Side-chain replacements in a nanobody against a GreA/GreB domain protein

The target was the transcription elongation factor GreA/GreB C-terminal domain-containing protein from Asticcacaulis.

Target sequence: MTYLNTRPGRSAPLPHILIGWDDFETLNRLADAATGDLELAAQYLRRELDRAAVVATMKLNPAVVRLGSVVSYAAGTGAQRTVQLVLPGEADISAGRISILTPVGAALIGLRAGQTITFTTAQGRQQSLEVFGVDQAPPAKA

Starting nanobody, numbered sequentially along the chain: EVQLVESGGGVVQPGGSLRLSCVASRILSSIWFMAWYRQTPGNQRDWLATISRSGTASYADSVKGRFTVSRDNAKNTVYLQMNSLRPEDTALYYCRDVDGNYWGQGTLVTVSS

Co-folded model of the target and the binder:
């Protein structure tokens, strides 16, 4: 059992999230195109996009998780991890890149450090996720 | 591998300030996240603050507004400025290379009247 501020039958308010316009447009198209095994994550992502405050991309606070962000987080009682949040075609868990179309990836978008969100795992269990750090440094050229 | 050495701990009265330092043995700019934690006897280490490679700082609610993390790449050093200290801030303070999962030895902070 993870340390959650939520209890069965009552959930903590979901954190306010901010998404830049470019990501909002890209992620809506991605969620609408998702099929099969990706549908759970896409459904969750659509819900997050529906409740997000959308801002001009250039006005998005650099401490907010966006596509391409490097994020330090922990899910449940798991170890703190550093990952880069990417599109599905760019994912490579061994390289630390996770897809936005995963339960964790969809839960991360729009959060900032210190925020906690409850999400549903692929196995249907609720878990918490807490963000500890966000970086927007440009990636090194390939 | 990286070696991390914390310093700056000591005894301070409530309301006082301390600045902790963490010196890294290799180039700090190659480390994505550096973090500060603290630990009281019998408890797990608690996350306090993280500073990213680009200088973006993040804080636990318990220390927000009182603690400031910063970095000086030229000196390979990360700092934790602690203000308005309270007795509950008494702990062993650690810095951490998050991605490499390396820890320093810790520096003791005691806040007592």

All structures and outcomes here were computed rather than measured, and may not reflect real binding.

The first round tested R96I, in the binder's CDR3, which brought no predicted change from the baseline, the starting nanobody. Arg96 had formed a hydrogen bond with Gln80 of the target, whereas isoleucine, with no polar group in its side chain, made no lasting contact. The bond therefore seemed dispensable, perhaps because the binder's Tyr37 and Val98 also met Gln80. Arg96 was retained.

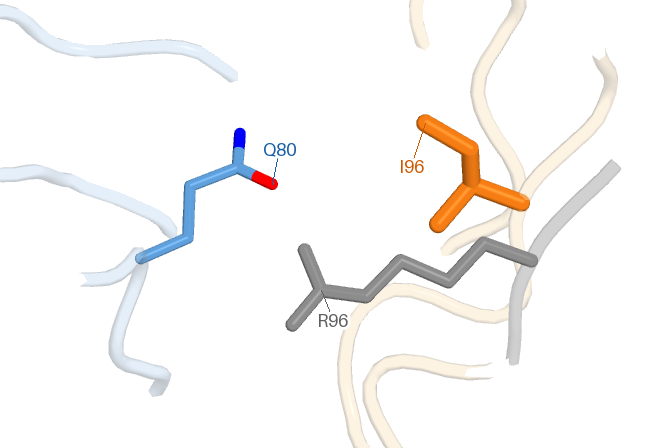
R96I beside target Gln80, with the old side chain in gray, the new one in orange and target residues in blue. Each close-up shows one of several predicted models, with close polar atoms joined by dashes; a bond that most other predictions lack is treated as absent in the text.

In comparison with the baseline, the binder carrying R53E in CDR2 showed a loss of predicted affinity. Arg53 had only grazed the target's Asp135, but with glutamate the complex could no longer be modelled with confidence. The replacement turned a positive charge negative beside an acidic residue, so repulsion was a plausible cause. It was set aside.

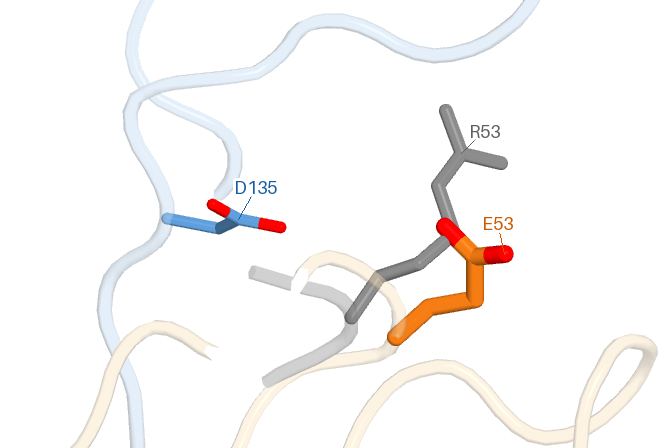
R53E with target Asp135.

The neighboring replacement, S54D, was predicted to give a far worse binder. The hydroxyl of Ser54 had been hydrogen-bonded to the target's Asp135, and the variant had no reliable placement on the target. Aspartate normally cannot donate such a bond, and it would have brought two carboxylates together, which may have been the more serious problem. Ser54 stayed.

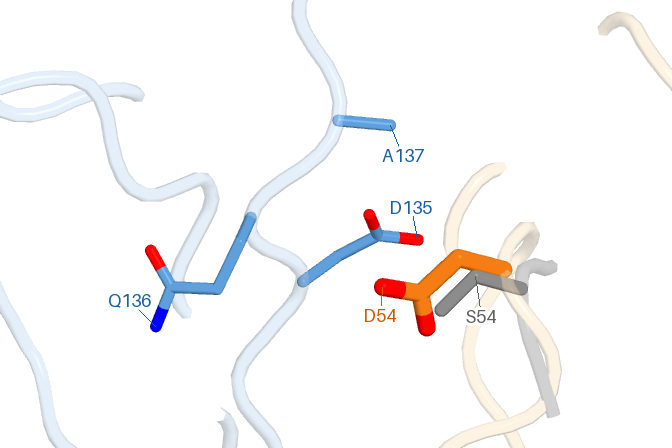
S54D with target Asp135, Gln136 and Ala137.

S52R, also in CDR2, was a large predicted regression from the baseline. Ser52 had both hydrogen-bonded to the target's Asp135 and rested against it, while the arginine variant settled into no dependable binding mode. Although its charge complemented aspartate, arginine was probably too long for a place that serine already filled. The replacement was discarded.

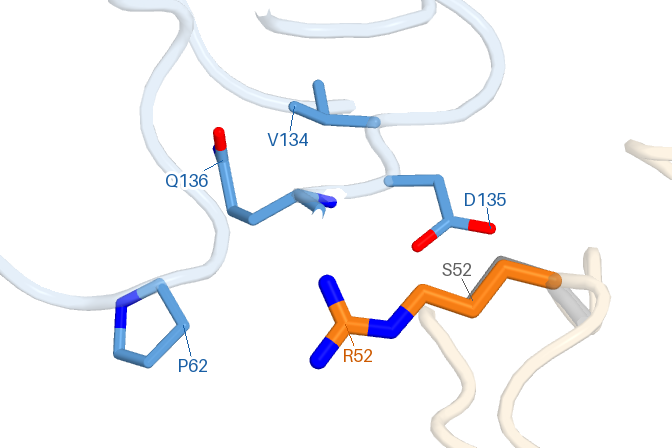
S52R with target Pro62, Val134, Asp135 and Gln136.

With S54P, the binder showed a large drop in expected affinity relative to the baseline. The serine's hydrogen bond to target Asp135 gave way to an uncertain model of the complex. Proline has neither a hydroxyl nor a backbone NH, and it restricts the bends a loop can make, so it may have disturbed how the CDR2 turn met Asp135. It was not kept.

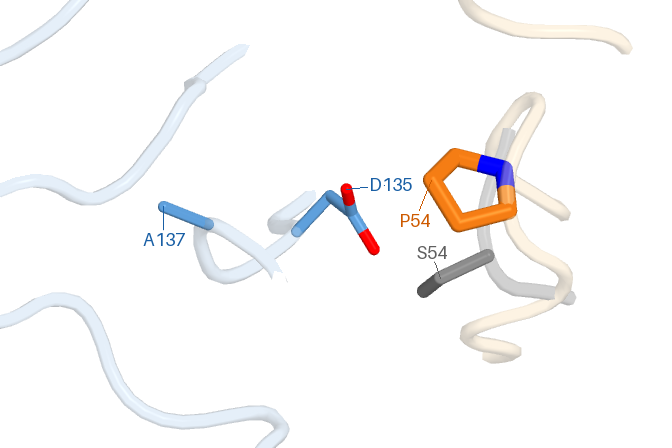
S54P with target Asp135 and Ala137.

D99Y, in CDR3, probably made a much worse binder, according to the prediction. Asp99 had touched the target's Thr82 only lightly, yet no convincing complex was found with tyrosine. So faint a contact did not explain the result, though the ring may have crowded the interface or reshaped the short loop. Asp99 remained.

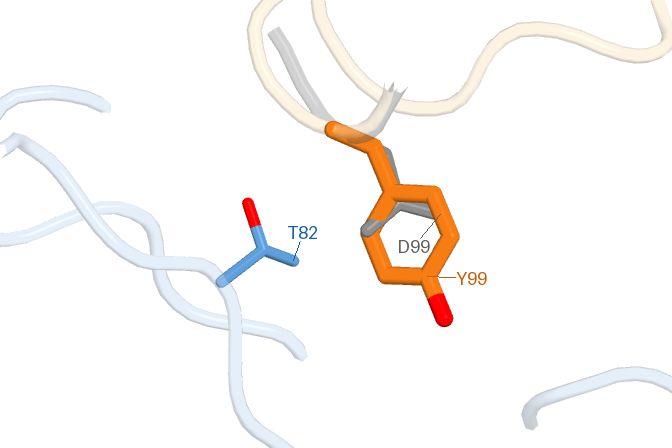
D99Y with target Thr82.

The CDR1 replacement W32D was a predicted improvement on the baseline. Trp32 had lain against the target's Val70, Asp135 and Ala137, whereas Asp32 merely brushed Thr82 and Ala140. Elsewhere, the binder's Arg53 gained a contact with Ala140. The aspartate's own contacts did not account for the benefit, but removing the bulky indole may have let the target's C-terminal tail settle against CDR2. This variant became the baseline.

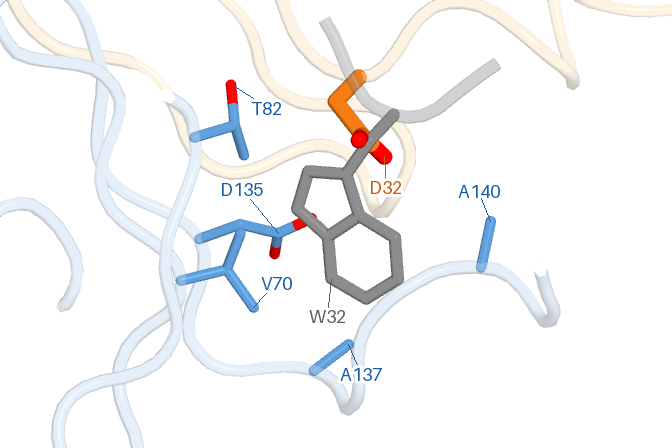
W32D with target Val70, Thr82, Asp135, Ala137 and Ala140.

Against the new baseline, the binder carrying S52D suffered a large loss of computed affinity. Ser52 had again supplied a hydrogen bond and close packing to target Asp135, and the variant could not be positioned reliably. Charge repulsion was likely, but arginine had fared badly here too. The simplest reading of both results was that the site needed a small, neutral hydrogen-bond donor, and serine was kept.

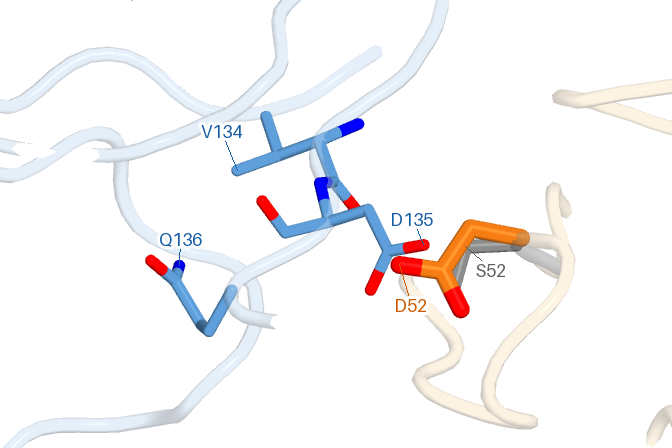
S52D with target Val134, Asp135 and Gln136, the variant overlaid on the earlier design's pose.

F33V, in CDR1, was expected to bind far more weakly. The ring of Phe33 had covered the target's Val70, Ser72, Gly133, Val134 and Asp135, spanning neighboring strands, and with valine the binding mode became uncertain. Glycine and serine leave a low patch on a sheet that suits a broad, flat ring. Valine was also hydrophobic but presumably too short to cover it, and was rejected.

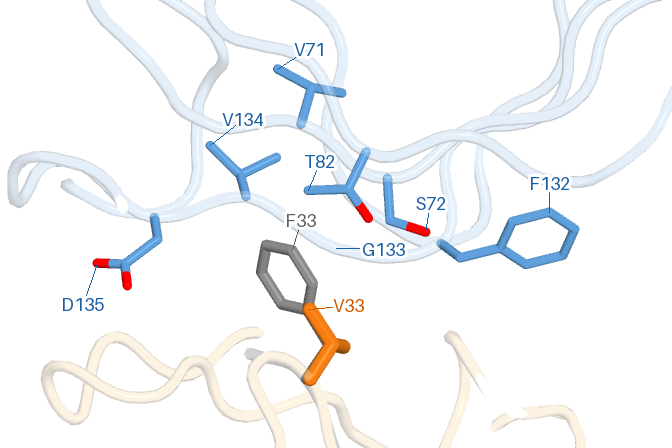
F33V with target Val71, Ser72, Thr82 and Phe132 to Asp135, the variant overlaid on the earlier design's pose.

S58V, at the end of CDR2, marked a steep predicted decline from the baseline. Ser58 had made only glancing contact with the target's Ala63 and Ala113, but the valine variant yielded no trustworthy complex. Those contacts offered little explanation. A nonpolar side chain that branches right beside the backbone may have fitted this spot poorly. Ser58 was left in place.

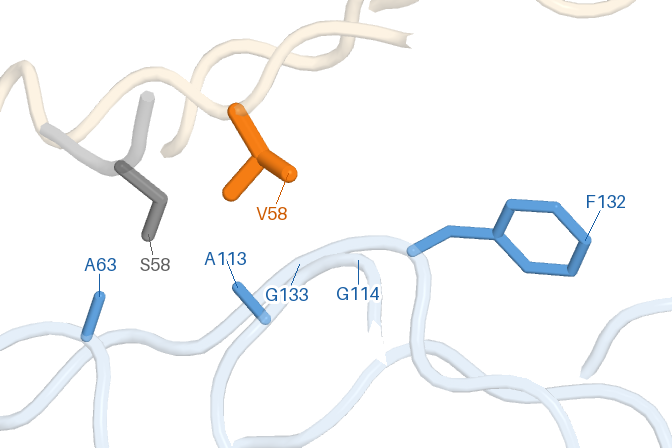
S58V with target Ala63, Ala113, Gly114, Phe132 and Gly133.

Compared with the baseline, the binder bearing T56I in CDR2 showed a gain in predicted affinity. Thr56 had rested on the target's Pro62 and Ala63, and isoleucine kept both contacts while also reaching Asp135. It preserved the branched shape of threonine but exchanged the hydroxyl for a longer hydrocarbon arm, which likely suited the nonpolar proline and alanine. T56I joined W32D in the baseline.

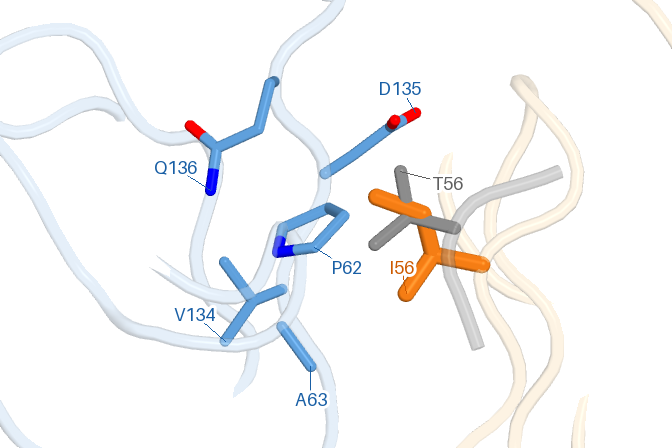
T56I with target Pro62, Ala63 and Val134 to Gln136.

V98L, in CDR3, was predicted to give a far better binder. Leucine packed against the target's Gln80, as valine had, and the binder's Asn101 gained a hydrogen bond to the backbone of that residue. Leucine reaches farther and branches one carbon farther from the main chain, so it may have fitted more snugly and let the loop settle closer. The replacement was added to the baseline.

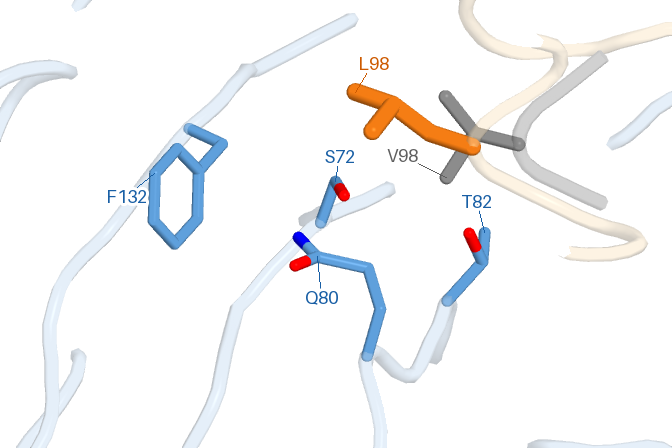
V98L with target Ser72, Gln80, Thr82 and Phe132.

S58Q amounted to essentially no predicted change from the baseline. Whereas Ser58 just touched the target's Ala113, glutamine hydrogen-bonded to the backbones of Ala63 and Val134 and packed against all three residues. However, the bond from the binder's Asn101 to target Gln80 disappeared, so gains and losses may have cancelled. Since glutamine was tolerated, valine's earlier result seemed a matter of shape or polarity more than size. The baseline kept serine.

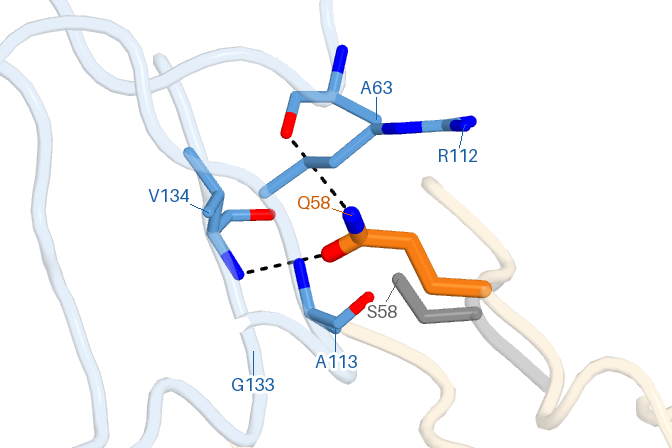
S58Q with target Ala63, Arg112, Ala113, Gly133 and Val134.

Relative to the baseline, the binder carrying I56F lost modelled affinity. Phenylalanine still lay on the target's Pro62 and Ala63 but no longer reached Asp135. The backbone hydrogen bond from the binder's Arg53 to Asp135 was lost, as was the bond from Asn101 to target Gln80. The binder's Asp32 also moved away from the like charge of Asp135, evidently without making up the loss. These scattered changes suggested that the rigid ring had shifted the binder slightly, and Ile56 was retained.

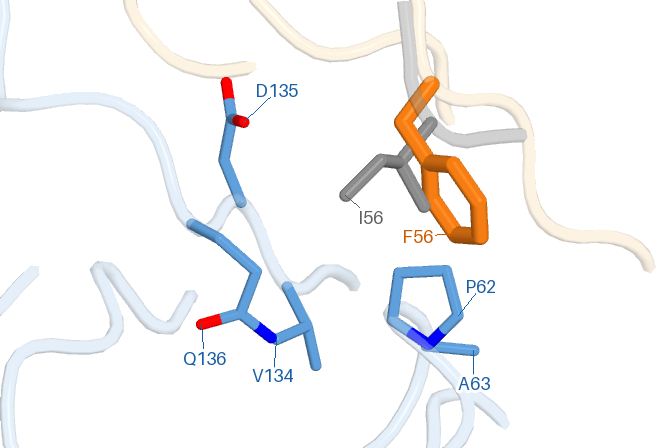
I56F with target Pro62, Ala63 and Val134 to Gln136.

S54G was probably a neutral change in predicted binding. Ser54 had held the target's Asp135 through both its hydroxyl and its backbone, and glycine preserved the backbone bond alone. The hydroxyl thus appeared expendable. In this light, proline had likely failed by compromising the backbone, and aspartate by introducing a negative charge. The baseline was unchanged.

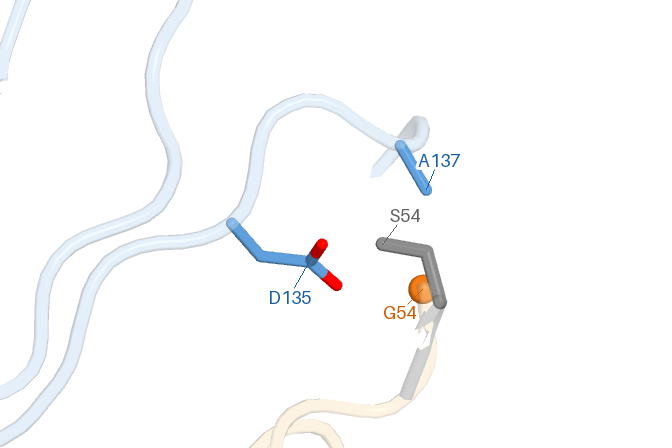
S54G with target Asp135 and Ala137.

S52K was a large regression from the baseline in the prediction. Instead of bonding to and packing against the target's Asp135, as serine had, lysine lay against Trp21 of the target, with the binder in a different pose. Like arginine and aspartate, it was larger than serine and charged, and it apparently could not be accommodated in the original arrangement. It was not adopted.

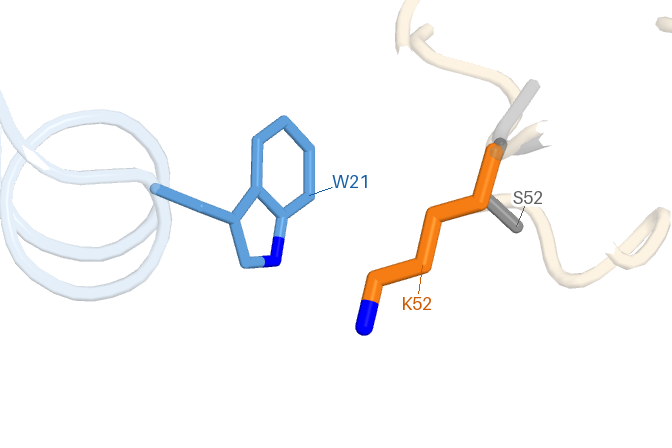
S52K with target Trp21, the old binder overlaid on the variant's pose.

The best design overall was W32D+T56I+V98L, which was predicted to bind far better than the starting nanobody and had a confidently modelled interface.

Its sequence was: EVQLVESGGGVVQPGGSLRLSCVASRILSSIDFMAWYRQTPGNQRDWLATISRSGIASYADSVKGRFTVSRDNAKNTVYLQMNSLRPEDTALYYCRDLDGNYWGQGTLVTVSS

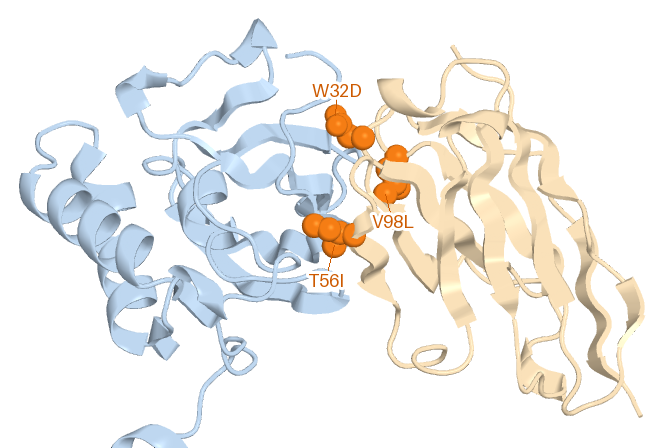
The whole final complex, with the target in pale blue, the binder in pale orange and the side chains that differ from the start as orange spheres.

Taken together, the predictions favored a binder built around the target's strand from Phe132 to Asp135. They called for a broad aromatic side chain at binder position 33, lying across this strand and Val70 to Ser72. Asp135 was best met by a small serine at 52 and by the backbone at 53 and 54, with arginine preferred to glutamate at 53 and either serine or glycine at 54. The framework's Trp47 packed on target Ala113, Gly114 and Phe132, and the binder's Thr50 bonded to the backbone of Phe132, although neither was varied.

Around this core, the predictions favored medium-sized aliphatic side chains: isoleucine at 56 against the target's Pro62 and Ala63, and leucine at 98 against Gln80. Aspartate was preferred to tryptophan at 32, despite lying near target Asp135, and in the best design it bonded to the backbone of Ala140. Aspartate was also favored over tyrosine at 99, where it ultimately bonded to target Thr82. Position 58 accepted polar serine or glutamine, and 96 accepted arginine or isoleucine.

The replacements to avoid, by the same predictions, were acidic residues at 52 to 54, long basic residues at 52, proline at 54, valine at 33 or 58, and aromatic rings at 56 or 99.